# Reading a Charged and Greasy Surface: A Minibinder for a MarR Family Regulator

The target is a MarR family transcriptional regulator, a member of a family of bacterial DNA-binding proteins. The site poses a mixed chemical problem. Greasy side chains from a strand and a loop sit beside acidic residues on one side and basic residues and a histidine on the other. A binder must cover the greasy part while placing the right charge opposite each charged neighbour. Every structure and outcome described here is a model's prediction, not a laboratory result.

Target sequence: MRNSTPFSGRYFRRRRPAPEPIKLPKKEDHPDALSKYTGSLVRRAQQRHVAVWLAEVSADITSVQYAALEILHKTPGVNQRQLGDELDVDRSTIADLVARMVRNGLIERSDDLVDKRSYVLFLTAAGKKQLATLRPRVEEVERILTARLTSKESLELRRLLAALLPREGD

Starting binder, 75 residues: MRLTRAERREQLERQLETLARIMRIHTRNSGEALADFAARGMSPEELAEQRRQYDRTYDRFDRKYQELLREYEAL

This is the structural model for those sequences.
């Protein structure tokens, strides 16, 4: 969406368009007041992440469910409580998530006989296949989200975002 | 709540079967994960650390299995 001057209306063309104007000087205006707040920017970035995820990855598998697939791939046999901690979701949320993923055939669970208040979790063959299918699409989401950043800026952004998380000082 | 000897035997049988199944699945899935990480360029040092983590997890299940097996054999 491009905004022109208040009275410049829509541009019509019926022939070869005029040459592109010289690059405009970068506007000196500062971001609006909401841009001063990290939390506002994080919320807006997450809204964009959700939209890109739906377009590029899946309407059926959420980003949190995808994260669960990756964790279970890396750490077979993690229990449900540990998975919830890793995903930073509460006990009822992880229970609902796991039940849904079990029902959909992506993971399997067994009673955790070592930690009796939890379940031991594994990817199924279908879950492994789903992970392999989705992984390149998820990598494309990263490219799309950071397309306006250099590689150094992307790395720094991830470092700074990680610094906001409570797990930095374990 | 107190189980009879027969009820405890049946409970232990189910628990032993559950652990044996968990250990089989863990072996399969961890082996596949190591192969995938190697194919994606994980360093030999990182692979060795991942393997040690898998061995620790397996050993935790195996220790519980052996504990329950001893109890079962004592019934």
């Amino acid at each position: 969406m491009r905004n022109s001057t208040p009275f410049s209306g829509r541009y019509f063309r019926r022939r070869r368009p005029a040459p592109e104007p010289i690059k405009l000087p970068k506007k000196e205006d500062h971001p609006d007041a909401l841009s001063k707040y990290t939390g506002s920017l994080v919320r807006r970035a997450q809204q964009r992440h959700v939209a890109v995820w739906l377009a590029e990855v899946s309407a059926d598998i959420t980003s949190v469910q995808y994260a669960a697939l990756e964790i279970l791939h890396k750490t077979p046999g993690v229990n449900q409580r540990q998975l919830g901690d890793e995903l930073d979701v509460d006990r009822s949320t992880i229970a609902d998530l796991v039940a849904r993923m079990v029902r959909n055939g992506l993971i399997e669970r067994s009673d955790d006989l070592v930690d009796k208040r939890s379940y031991v979790l594994f990817l199924t063959a279908a879950g492994k296949k789903q992970l392999a299918t989705l992984r390149p699409r998820v990598e494309e989401v990263e490219r799309i989200l950071t397309a306006r950043l250099t590689s150094k800026e992307s790395l720094e952004l991830r470092r700074l975002l990680a610094a906001l998380l409570p797990r930095e000082g374990d | 709540m107190r189980l009879t000897r027969a009820e405890r035997r049946e409970q232990l049988e189910r628990q032993l079967e559950t652990l044996a199944r968990i250990m089989r699945i863990h072996t399969r899935n961890s082996g596949e994960a190591l192969a995938d990480f190697a194919a994606r360029g994980m360093s030999p040092e990182e692979l060795a650390e991942q393997r040690r983590q898998y061995d620790r997890t397996y050993d935790r299940f195996d220790r519980k299995y052996q504990e329950l097996l001893r109890e079962y054999e004592a019934l």

The binder meets the site mainly through helix 1, with helix 2 in support. I22 and I25 cover the target's V120 and F122, R21 faces the target's E108, and E32 faces the target's K128. "The parent" always means the best design so far, and each variant is compared with it.

## 1. R28K

True or false: R28K, a mutation in the middle of helix 1, strengthens predicted binding to the target.

False; binding is predicted to get weaker, and the parent stays. R28 sits near the target's K128, an unfavourable pairing of like charges. K28 is positive too, so the mutation leaves that problem in place. The contacts don't show why lysine should be worse than arginine.

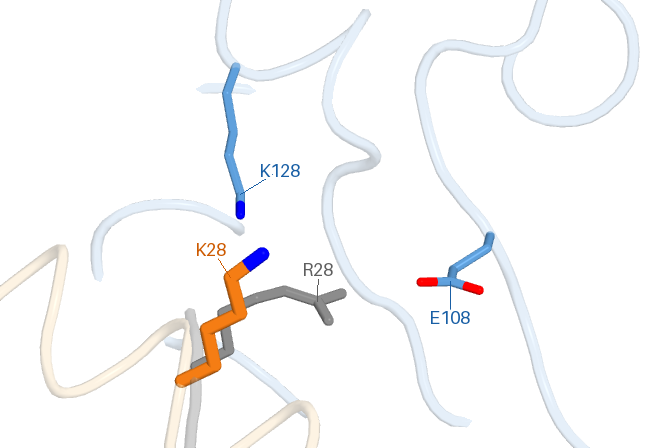
R28K close-up, with the old side chain in gray, the new one in orange and the target's E108 and K128 in blue. The close-ups each come from a single predicted structure, whose polar contacts are dashed; only those that persist from model to model count as bonds in the text.

## 2. S30G

Would S30G, also on helix 1, strengthen how the binder is predicted to grip the target?

No, the predicted grip is far weaker, and the parent is kept. S30 makes only marginal contact with the target's P76, so little is lost at the surface itself. With G30, however, the model no longer settles on a reliable placement of the binder. A likely reason is that glycine loosens the helix that carries most of the interface.

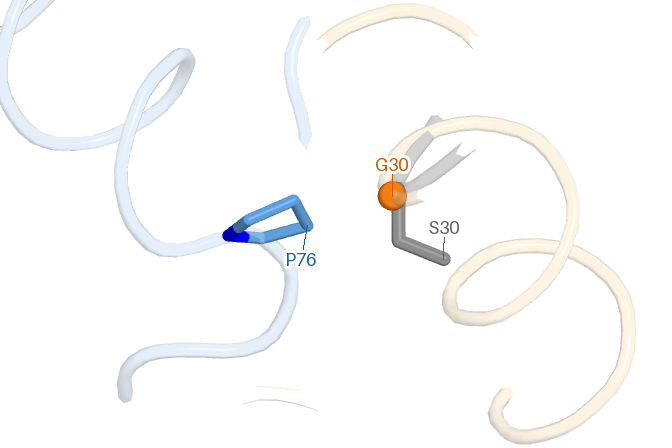
Close-up of S30G beside the target's P76.

## 3. I25Y

In terms of predicted binding, is the I25Y variant an improvement or a regression over the parent?

A regression, and a large one, so I25 remains. In the parent, I25 rests against the target's F122. With Y25 the binding pose can't be predicted with confidence, so there are no new contacts to read. Tyrosine is larger than isoleucine and carries a polar hydroxyl, which probably suits this greasy spot poorly.

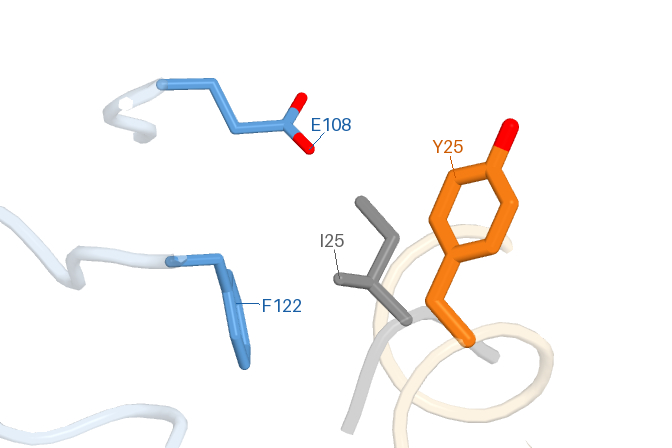
I25Y laid onto the earlier design's pose, with the target's E108 and F122.

## 4. I22M

Predict the consequence of I22M, one helical turn before I25, for target engagement.

Much weaker engagement is expected, and the parent is unchanged. I22 touches the target's S110, V120 and F122, near the centre of the greasy patch. The M22 variant has no dependable predicted pose. Methionine is also greasy, so polarity isn't the issue; its longer, more flexible chain may fill the space less well.

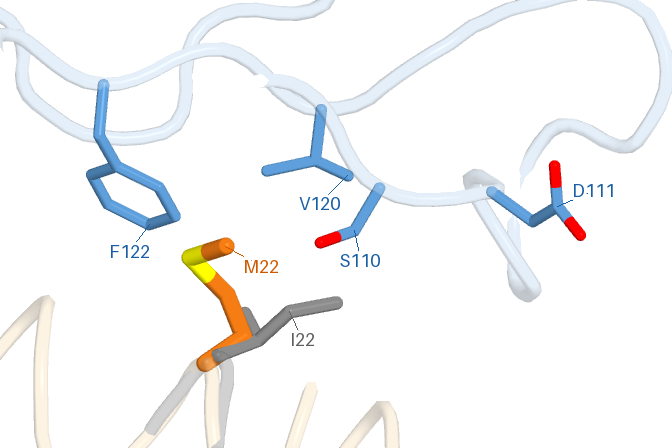
I22M laid onto the earlier design's pose, with the target's S110, D111, V120 and F122.

## 5. A33S

Claim: the A33S variant is a better predicted binder than the parent. Agree or disagree?

Agree, it is predicted to bind better, and it becomes the new parent. A33 only lies against the target's H73. S33 keeps that contact and adds hydrogen bonds to H73, to both its side chain and its backbone. The likely benefit is a small polar group next to a polar neighbour, at almost no cost in size.

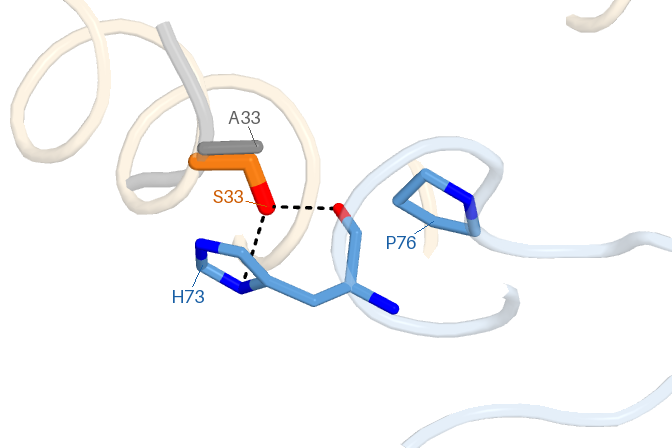
Close-up of A33S with the target's H73 and P76.

## 6. Q11K/I22V

True or false: Q11K/I22V, added to the parent that now carries S33, strengthens predicted binding.

False; predicted binding is essentially unchanged, and the parent stays. Position 11 has no lasting contact with the target before or after. V22 gives up the contact with the target's S110 but still covers V120 and F122. Valine is branched and greasy like isoleucine, which probably explains why so little changes.

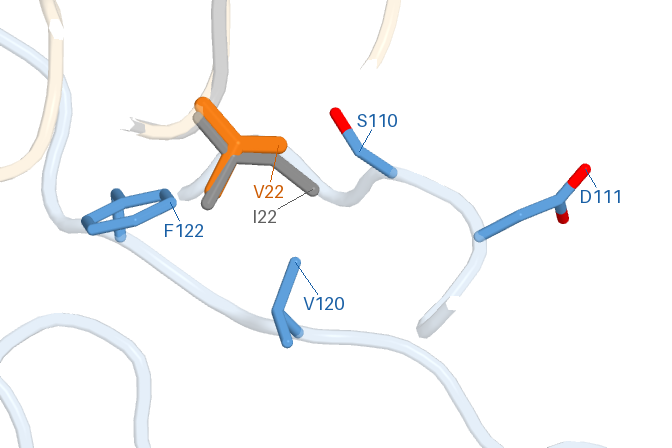
Close-up of I22V with the target's S110, D111, V120 and F122.

## 7. I22V/D55A

Would I22V/D55A, which pairs the valine with a mutation on helix 2, strengthen the predicted grip on the target?

No, predicted binding stays roughly where it was, and the variant is not carried forward. V22 again keeps the target's V120 and F122 and loses S110. D55 has no steady partner on the target, and neither does A55. Removing a charge that faces no target residue would be expected to matter little.

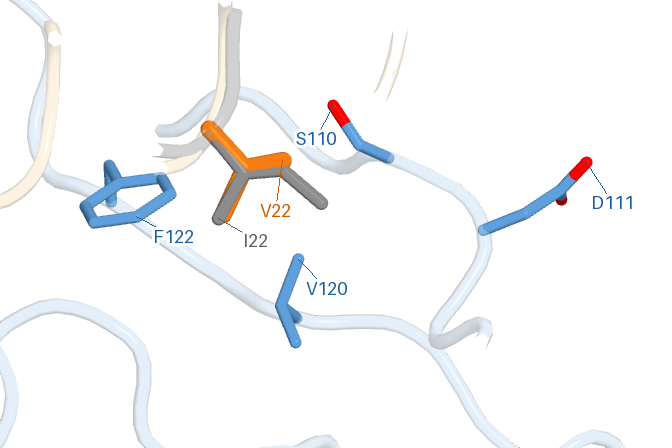
I22V from the I22V/D55A variant, with the target's S110, D111, V120 and F122.

## 8. R28E/N29Q

In terms of predicted binding, is the R28E/N29Q variant an improvement or a regression over the parent?

An improvement, and it becomes the new parent. R28 was close to the target's K128, with like charges facing each other; E28 removes that clash, though it forms no steady contact of its own. Q29 gives up N29's hydrogen bond to K128, but keeps the one to the backbone of L123 and the contact with P76, and now reaches F122. On helix 2, R60 also comes to rest on the target's V114. Relief from the repulsion may help, but the two mutations came together and the credit can't be divided.

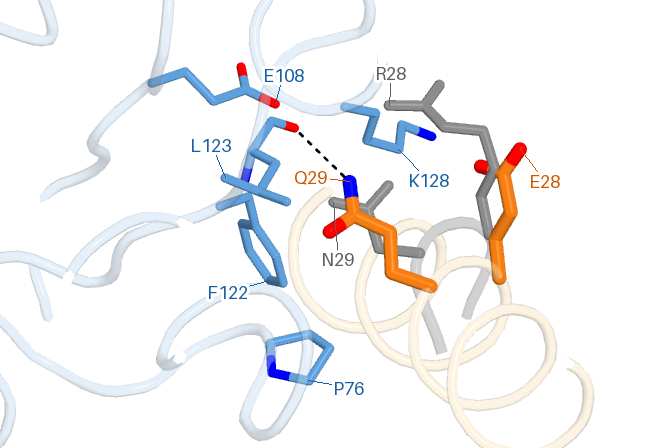
Close-up of R28E and N29Q with the target's P76, E108, F122, L123 and K128.

## 9. R21N

Predict the consequence of R21N, on helix 1, for target engagement.

Much weaker engagement is expected, so R21 stays. R21 forms a salt bridge with the target's E108 and a hydrogen bond to S110. N21 makes no steady contact at all. Asparagine is shorter and uncharged, so it probably can't replace arginine opposite an acid.

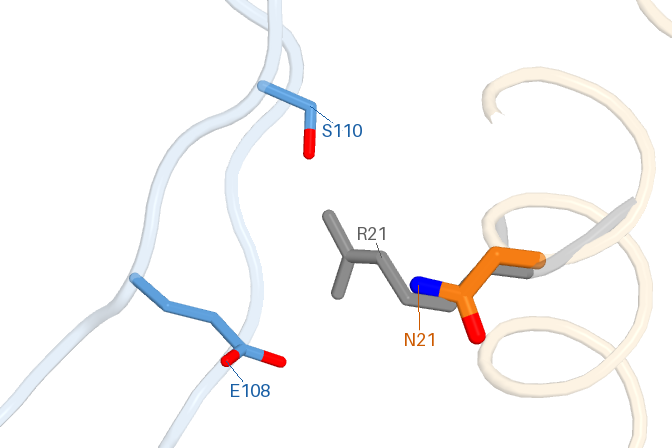
Close-up of R21N with the target's E108 and S110.

## 10. Q11K/I22V

Claim: Q11K/I22V, now made on the parent with E28 and Q29, gives a better predicted binder. Agree or disagree?

Disagree; it is predicted to be about equal, and the parent stands. V22 still covers the target's V120 and F122 without touching S110, and K11 still faces nothing steady. The new surroundings don't alter the earlier reading: either branched aliphatic side chain seems to serve at position 22.

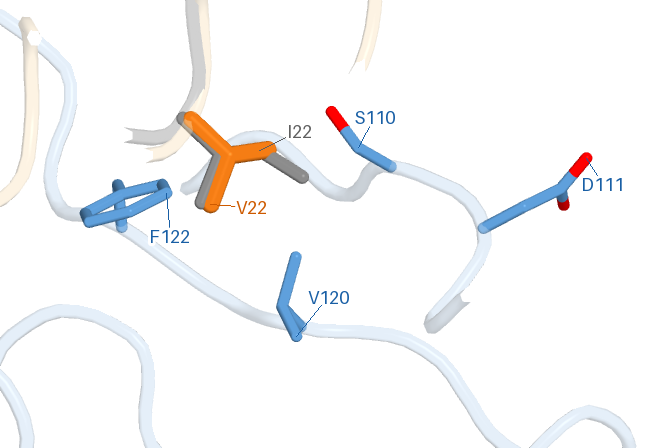
I22V on the newer parent, with the target's S110, D111, V120 and F122.

## 11. E17A

True or false: E17A, near the start of helix 1, strengthens predicted binding to the target.

False; no real change is predicted, and the parent is kept. Neither E17 nor A17 has a steady contact with the target. Q50 on helix 2 loses its hydrogen bond to the backbone of the target's K74, yet the prediction hardly moves, which suggests that this bond alone isn't decisive.

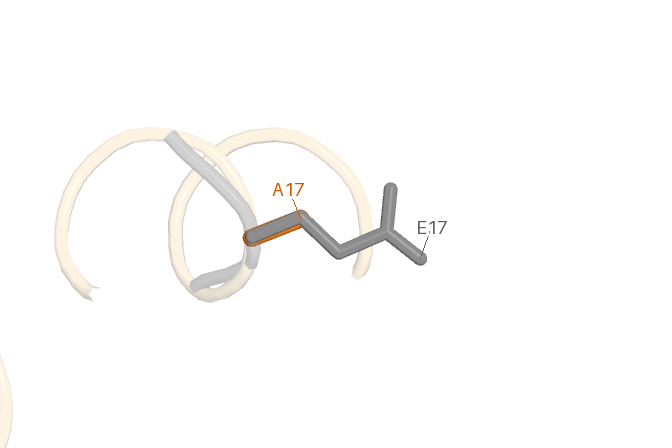
Close-up of E17A, where no target residue is near enough to be drawn.

## 12. Q29Y/E32Q

Would Q29Y/E32Q strengthen how the binder is predicted to hold the target?

No, it weakens the predicted hold severely, and the parent stays. Y29 gains contacts with the target's H73, P76, L123 and K128, including a hydrogen bond to H73, but loses F122 and the bond to the backbone of L123. Q32 keeps only a hydrogen bond to K128 where E32 had a salt bridge, and S33 loses one of its bonds to H73. Losing the negative charge opposite a lysine is a plausible part of the cost, though the two mutations can't be separated.

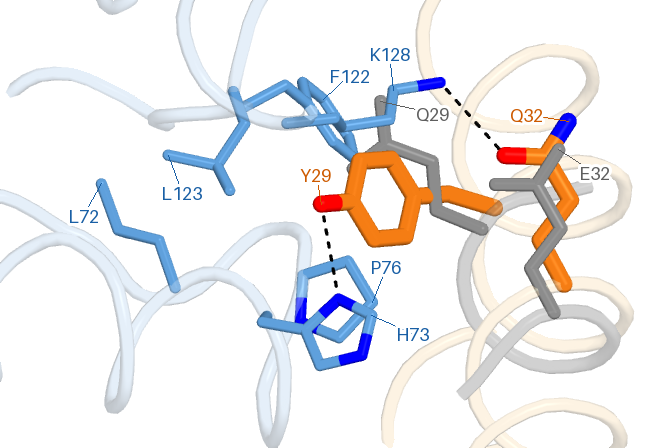
Close-up of Q29Y and E32Q with the target's L72, H73, P76, F122, L123 and K128.

## 13. Q15M/L19F

In terms of predicted binding, is the Q15M/L19F variant an improvement or a regression over the parent?

A regression, so both original residues remain. M15 moves from the target's L113 to V114, while F19 still rests on L113. Elsewhere, R21 loses its hydrogen bond to S110, R60 its contact with V114, and K64 its contact with L113. The added bulk may disturb these neighbours, but which mutation is responsible is unknown.

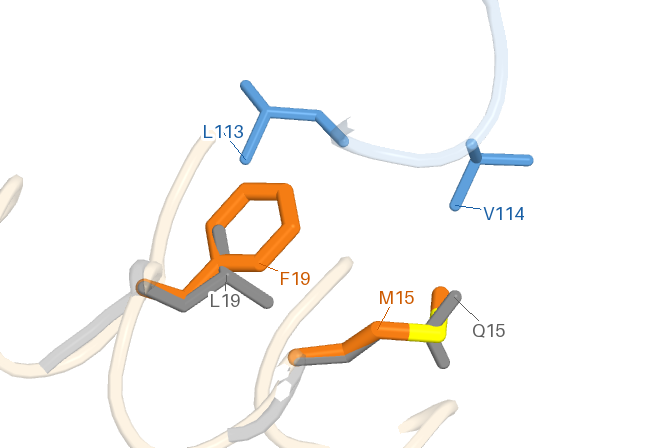
Close-up of Q15M and L19F with the target's L113 and V114.

## 14. R40E/Y54E

Predict the consequence of R40E/Y54E, one mutation on each helix, for target engagement.

Far weaker engagement is expected, and the parent is retained. R40 lies against the target's R135 despite their like charges, and E40 has no steady contact. Y54 rests on the target's K74 and P76 and bonds to the backbone of K74. In the variant the binder sits differently, and E54 pairs with the target's R148 instead. Losing the aromatic ring of Y54 may contribute, but the shifted pose and the double change prevent a firm assignment.

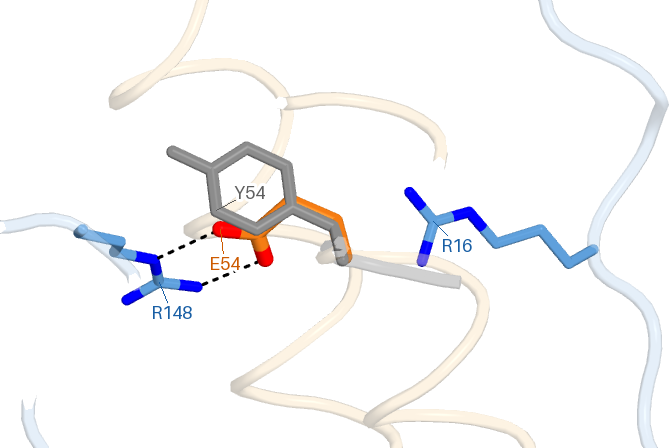
Y54E with the old binder laid onto the new pose, and the target's R16 and R148.

## 15. Q11K

Claim: Q11K by itself makes a better predicted binder than the parent. Agree or disagree?

Disagree; the two are predicted to be about equal, and Q11 stays. Neither side chain has a steady contact with the target. This matches both earlier variants that included K11: a positive charge here seems to lie too far from the site to matter.

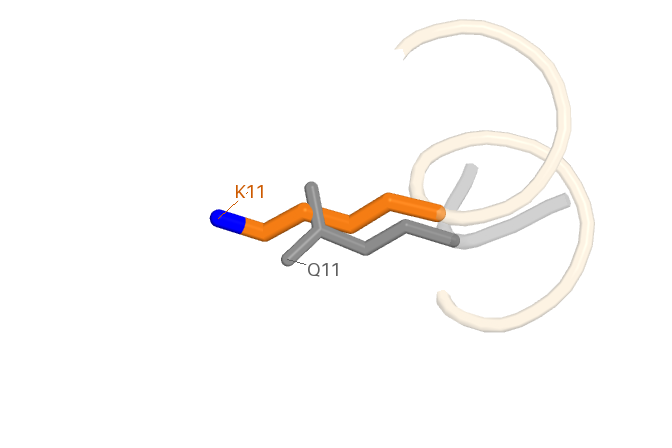
Close-up of Q11K, where no target residue is near enough to be drawn.

## 16. S33A

True or false: S33A, which returns position 33 to its original residue, strengthens predicted binding.

False; predicted binding is about the same, and the parent keeps S33. A33 still touches the target's H73 but loses both hydrogen bonds to it, and Q50 loses its bond to the backbone of K74. The contacts alone would suggest a loss. Serine's earlier advantage may therefore depend on the residues around it.

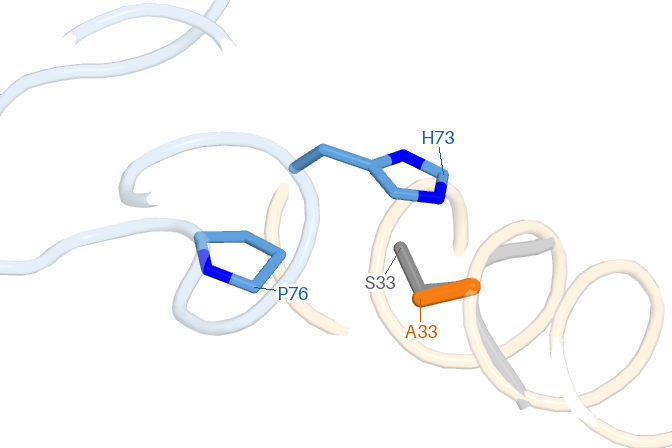
Close-up of S33A with the target's H73 and P76.

## 17. F37E/R60Y

Would F37E/R60Y strengthen the predicted grip on the target?

No, it weakens the predicted grip, and the parent is unchanged. F37 covers the target's H73 and K74, while E37 makes no steady contact. R60 forms a salt bridge with the target's D112 and rests on V114; Y60 keeps only V114. S33 also loses a hydrogen bond to H73. Giving up a positive charge beside an acid probably hurts, but F37E may matter as much.

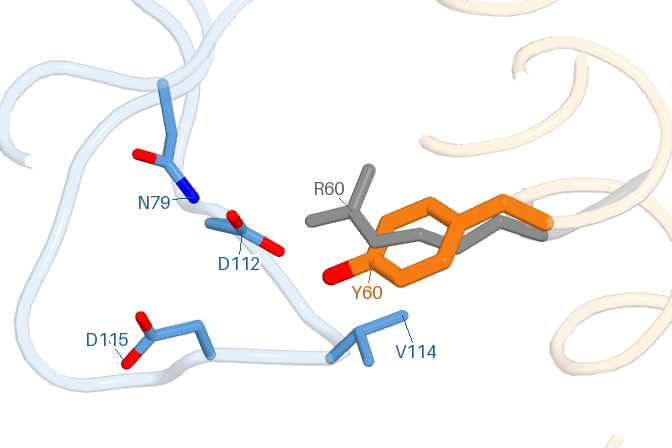
Close-up of R60Y with the target's N79, D112, V114 and D115.

## The final design

The best design is the starting binder with R28E, N29Q and A33S. It is predicted to bind far better than the start, in a confidently modelled pose.

Final sequence: MRLTRAERREQLERQLETLARIMRIHTEQSGESLADFAARGMSPEELAEQRRQYDRTYDRFDRKYQELLREYEAL

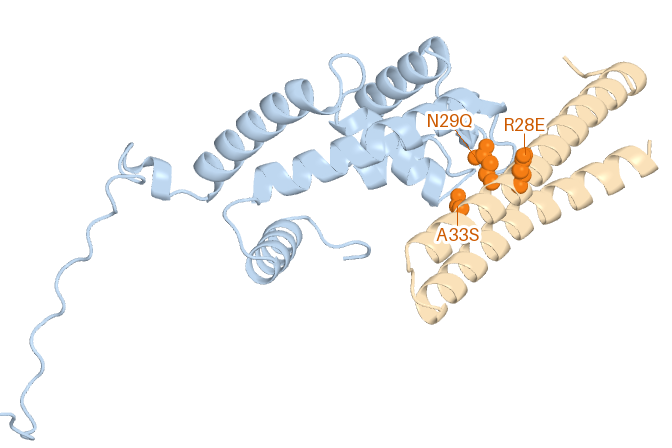
The whole final complex, with the target in pale blue, the binder in pale orange and the side chains that differ from the start as orange spheres.

## What this target wants from a binder

The predictions favor a helix with a greasy stripe and carefully matched charges. Position 22 needs a compact, branched aliphatic side chain against V120 and F122: isoleucine and valine both serve, while methionine does not. Position 25 favors isoleucine over tyrosine.

Position 21 calls for arginine opposite E108, and asparagine is a poor substitute. R60 appears to play a similar role near D112, and E32 near K128, but both were changed only alongside other residues. At position 28, lysine is worse than arginine, while glutamate appears in a better pair with Q29; avoiding positive charge near K128 is sensible but not proven.

At position 33, serine can bond to H73, though its advantage over alanine appeared in one parent and not in the other. Position 30 should avoid glycine. Q15, L19, F37, R40 and Y54 are best kept for now, since the pairs that altered them did worse without showing which change was to blame. Positions 11, 17 and 55 seem tolerant, so they offer little leverage on binding.